Q: The target is a DUF4019 domain-containing protein from a Gammaproteobacteria bacterium.

Target sequence: MRQRRKLVSRRANRRAVWLVLLISSAACADDSEAVAAARDSVNAWLELIDTSQFSESLGRASPVLQNAITDKSWNQSLRRSRSPLGVVQSRKLLGAKFSEDLPGVPQGDYVIFGFASVFENQDNIIETVTAKKDADGIWRVAGYFIR

Starting nanobody: QVQLVESGGGLVQAGDSLRLSCAASGRTLSDYLMGWFRQALGKEREFVAVINWDTGSTYYTDSVKGRFTISRDNAKNTVYLQMNSLKPEDTAVYYCARGPVTSYFYFLRGIGVDYWGQGTQVTVSS

A: Every structure and outcome here is computed, and none comes from a measurement.

Q: With each chain numbered sequentially, what does the binder swap D31→G in CDR1 do?

A: D31 lies against target S73 and Q76, hydrogen-bonds to the S77 backbone and forms a salt bridge with R80. The swap is computed to be unfavorable, so D31 stays. Glycine makes only a backbone hydrogen bond to target S77, and binder S30 and D54 lose bonds to target S73 and T70, respectively. Giving up both the charge pair and the packing on this helix probably explains the cost.

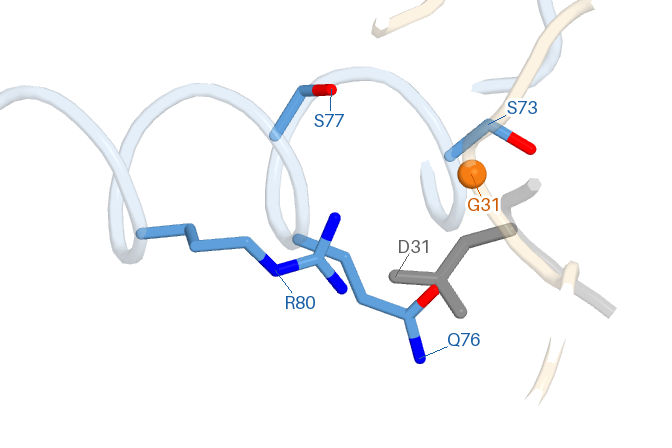
D31→G beside target S73, Q76, S77 and R80, with the old side chain gray, the new one orange and target residues blue. Only one of the repeated predictions is pictured each time, with dashes for its possible hydrogen bonds; some don't hold up in repeat predictions, and the text doesn't count them.

Q: What about S30→Y next door?

A: Binder S30 hydrogen-bonds through its backbone to target S73. With tyrosine the modelled interaction gets stronger, and this design becomes the running best. Y30 rests against target K72 and S73, and binder D31 gains packing with target S77, although binder D54 loses its bond to S73. The ring likely covers helix surface that serine cannot reach.

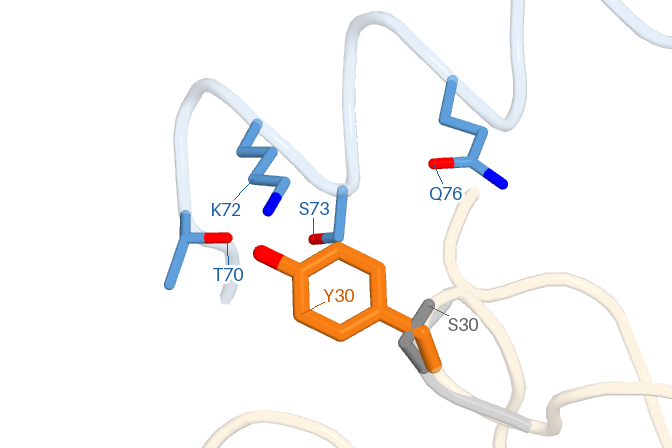
S30→Y with target T70, K72, S73 and Q76.

Q: And Y30→E at the same position?

A: This removes the ring lying on target K72 and S73. Computed binding goes down, and Y30 is kept. Glutamate does form a salt bridge with target K72, a hydrogen bond to Q76 and a backbone bond to S73. Such polar contacts compete with water, so they may be worth less here than aromatic packing.

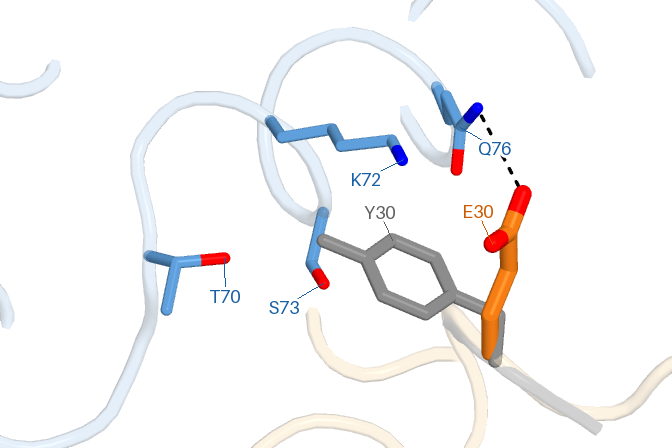
Y30→E with target T70, K72, S73 and Q76.

Q: How does Y59→L in CDR2 fare?

A: Binder Y59 sits against G104 in a target loop. The swap is predicted to be neutral, and the running best stands. Leucine only grazes G104, which suggests that the ring's contact there contributes little.

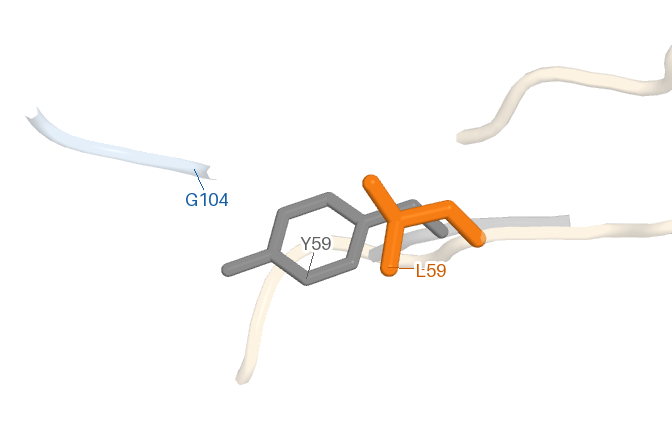
Y59→L near target G104.

Q: What happens with S103→N in CDR3?

A: Binder S103 contacts F145 on a target strand. This design is predicted to bind better, so N103 is carried forward. Asparagine still meets F145, while binder T102 gains a backbone hydrogen bond to target S77 and binder Y104 settles against target L65 and I69. Binder D31 loses its packing with target S77, and binder Y106 its bond to the target G143 backbone. The benefit may come from how the neighboring CDR3 residues seat themselves.

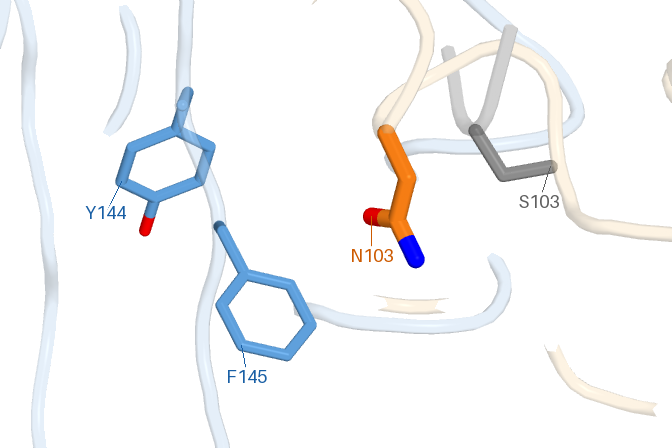
S103→N beside target Y144 and F145.

Q: What does D54→H do in CDR2?

A: Binder D54 hydrogen-bonds to T70 in a target loop. Histidine is predicted to be deleterious and is not adopted. It finds no lasting contact, and binder Y30 and D31 lose some helix packing, including with target Q76, despite new hydrogen bonds elsewhere. A compact carboxylate probably suits the T70 hydroxyl better than a bulkier ring does.

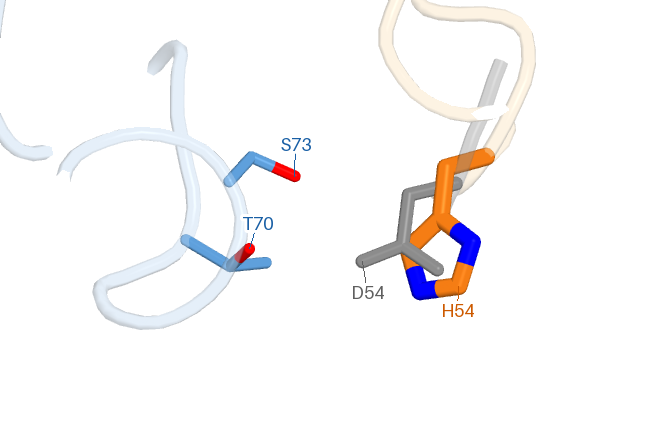
D54→H near target T70 and S73.

Q: And P100→L in CDR3?

A: Binder P100 just brushes target S77. The modelled interaction gets weaker, so proline remains. Leucine touches S77 just as lightly, and the contacts do not explain the result. Proline's rigidity may help hold the loop in shape.

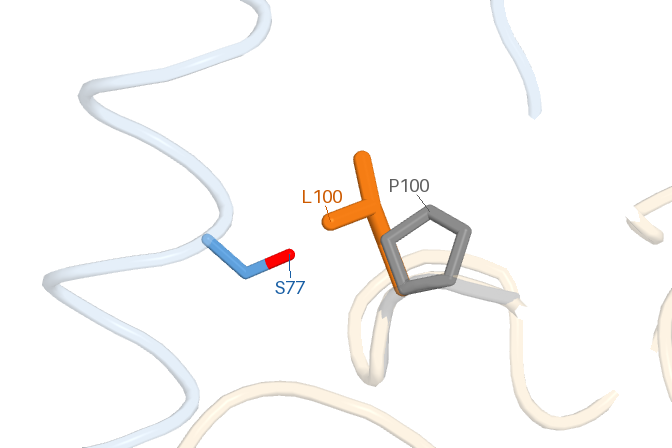
P100→L near target S77.

Q: What about G110→Y, further along CDR3?

A: Binder G110 has no consistent contact with the target. The design is predicted to bind far worse, and glycine is retained. Tyrosine finds no steady partner either, while binder T102 loses its backbone bond to target S77 and binder Y104 comes away from target L65 and I69. Those are the contacts that arrived with N103. The loop may need glycine's small size or backbone freedom to sit that way.

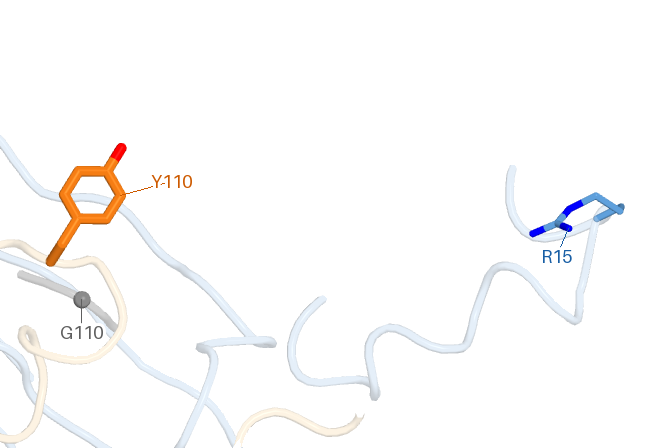
Binder G110→Y shown with target R15.

Q: Back in CDR2, how does Y59→K compare?

A: In the running best, binder Y59 leans on target P106. Computed binding is about the same, and Y59 stays. Lysine makes no stable contact; elsewhere binder D31 gains packing with target S77, and binder Y32 loses its bond to target R80. As with leucine, the position seems to carry little of the interface.

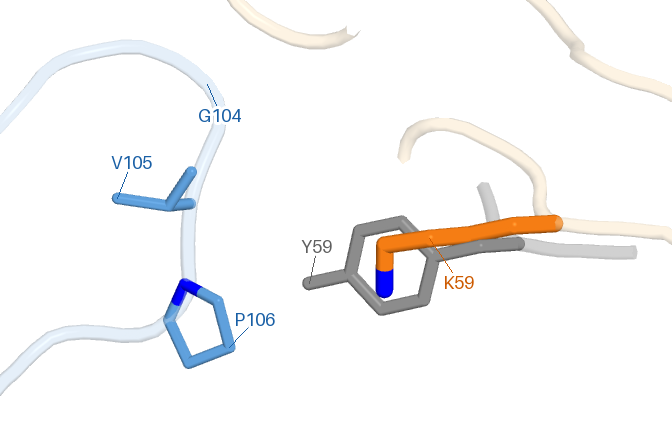
Y59→K near target G104, V105 and P106.

Q: What comes of L108→T in CDR3?

A: Binder L108 nestles against target V105. Threonine is computed to be unfavorable, leaving leucine in place. It contacts target G104 instead, and again binder T102 loses its backbone bond to target S77 and binder Y104 its packing with target L65 and I69. A shorter, more polar side chain is probably a poorer match for valine, and the new contacts made by binder D54, Y59 and Y106 apparently do not compensate.

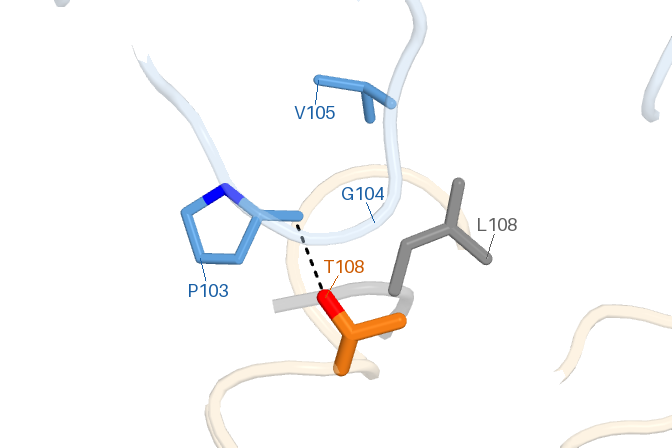
L108→T beside target P103, G104 and V105.

Q: And T55→S in CDR2?

A: Binder T55 makes only glancing contact with target T70. The swap is predicted to be beneficial and joins the running best. Serine is equally marginal at T70, but binder V101 now packs against target W74 and S77, and binder D31 against S77 too, while binder Y32 loses its bond to target R80. The local contacts offer no explanation; removing the methyl group may let the binder settle closer to the helix.

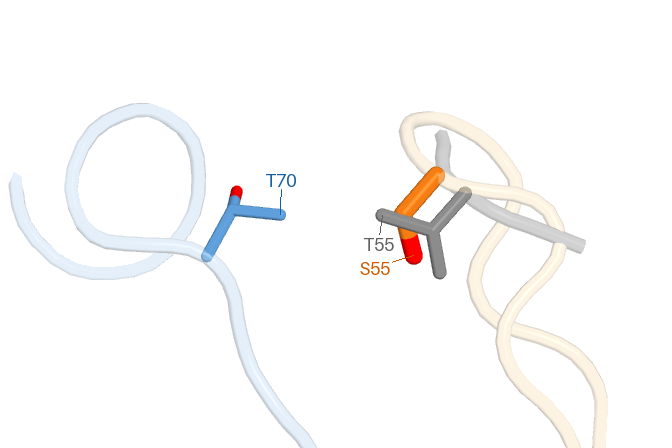
T55→S near target T70.

Q: What does S57→G do in the same loop?

A: Binder S57 skims target A68. The modelled interaction is essentially unchanged, so serine is kept. Glycine has no persistent contact, suggesting that the serine side chain adds little.

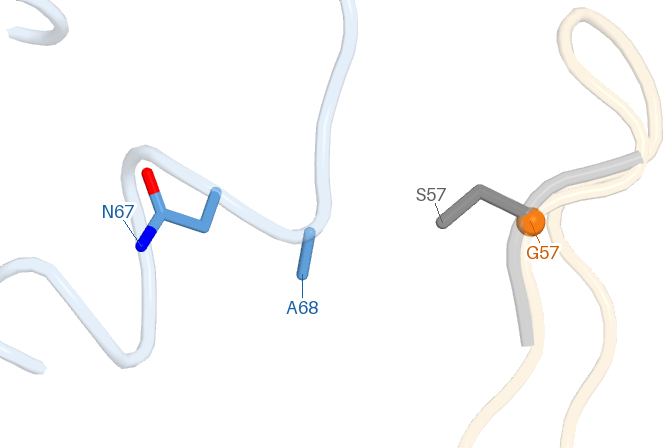
S57→G near target N67 and A68.

Q: How about a large side chain there, S57→F?

A: This replaces the same light touch on target A68. It is predicted to be neutral and is not carried forward. Phenylalanine lies against target N67 and A68, and binder Y32 and Y106 gain hydrogen bonds, but the helix packing that came with S55 disappears. The gains and losses may cancel, or this position may simply matter little.

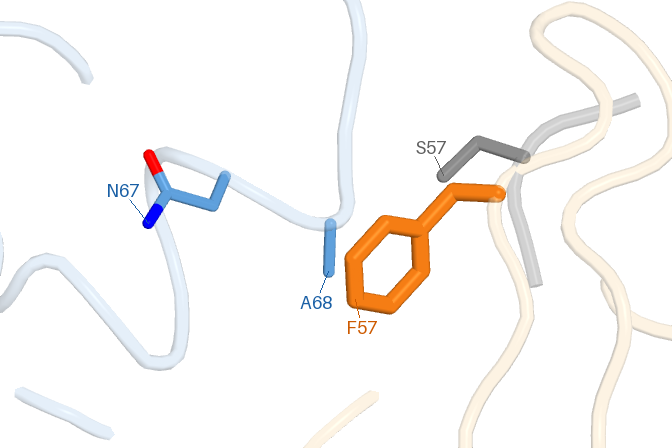
S57→F near target N67 and A68.

Q: What happens with N52→W, also in CDR2?

A: Binder N52 hydrogen-bonds to the backbone of target A68. Computed binding goes down sharply, and N52 stays. Tryptophan keeps a bond to that backbone, but binder V101 loses target W74 and S77, binder R109 shifts from target L102 to P103, and binder Y106 gains bonds to the strand backbone. The bulky ring may disturb the overall fit, though these changes do not clearly account for so large a drop.

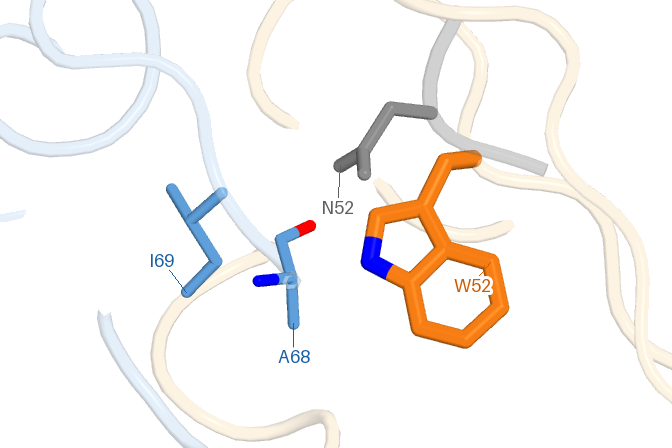
N52→W beside target A68 and I69.

Q: And R109→T in CDR3?

A: Binder R109 lies along target L102 and V105. The design is predicted to bind about as well as the running best, which keeps its arginine. Threonine scarcely reaches target P103 and V105, so the long side chain's packing appears dispensable.

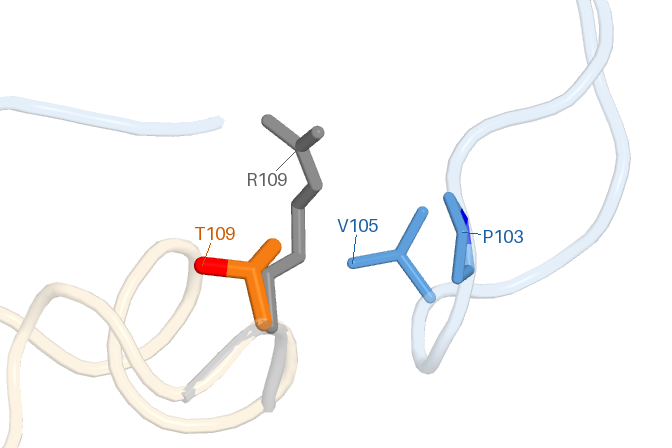
R109→T near target P103 and V105, with the old binder laid onto the new pose.

Q: What does Y106→I do in that loop?

A: Binder Y106 covers target T128, G143, Y144 and F145, and hydrogen-bonds to the side chain and backbone of T130. The swap is computed to be strongly unfavorable, so tyrosine remains. Isoleucine holds on to F145 alone, and binder V101 and D31 lose some helix packing. It likely falls short because it has neither a flat ring to span the strands nor a hydroxyl for hydrogen bonding.

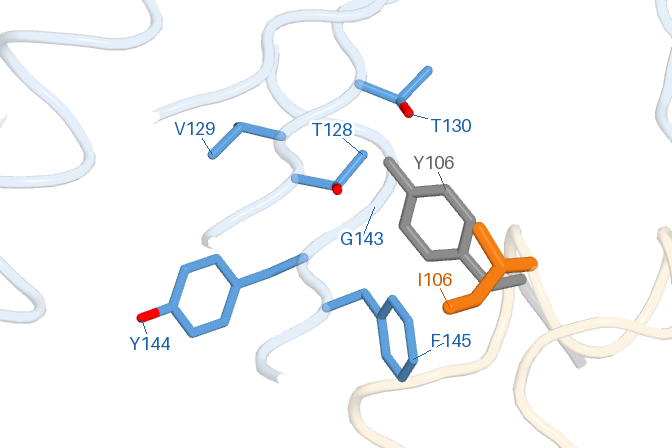
Y106→I against target T128, T130, G143, Y144 and F145.

Q: Which design is best overall?

A: S30→Y/T55→S/S103→N, which is predicted to bind far better than the starting nanobody and has a confidently modelled interface.

Its sequence: QVQLVESGGGLVQAGDSLRLSCAASGRTLYDYLMGWFRQALGKEREFVAVINWDSGSTYYTDSVKGRFTISRDNAKNTVYLQMNSLKPEDTAVYYCARGPVTNYFYFLRGIGVDYWGQGTQVTVSS

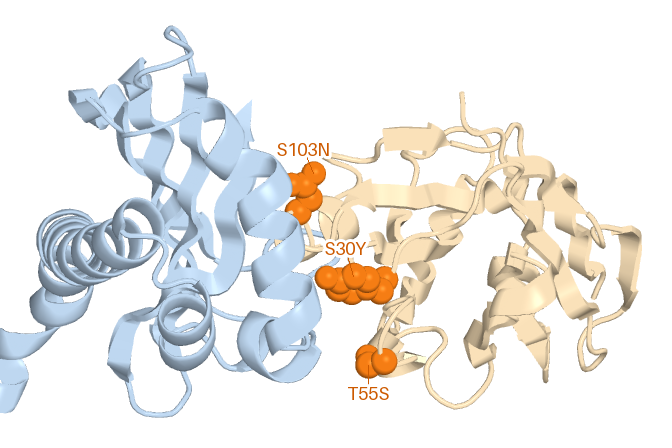
The final complex, with the target pale blue, the binder pale orange and the side chains from S30→Y/T55→S/S103→N as orange spheres.

Q: What does this target want from a binder?

A: The predictions favor a CDR3 that covers the target's strands and nearby hydrophobic surface. Tyrosine at binder 106 combines packing with hydrogen bonds to target T130, and leucine at binder 108 suits target V105. Asparagine is preferred to serine at binder 103, beside target F145. Binder V101, T102, Y104, F105 and I111 also line the interface, though no swap tests them.

Along the target helix from K72 to R80, the models favor an aromatic ring at binder 30 and aspartate at 31. In CDR2 they favor compact polar side chains: N52 for the target A68 backbone, D54 for target T70, and serine at 55. Binder positions 57, 59 and 109 tolerate the swaps tried without a predicted gain.

The predictions argue against large rings at binder 52, 54 and 110, against trading the packing at 30, 106 or 108 for smaller side chains, and against stripping the side chain from 31. They also favor keeping binder P100 and G110, which hardly meet the target but may shape the loop that does.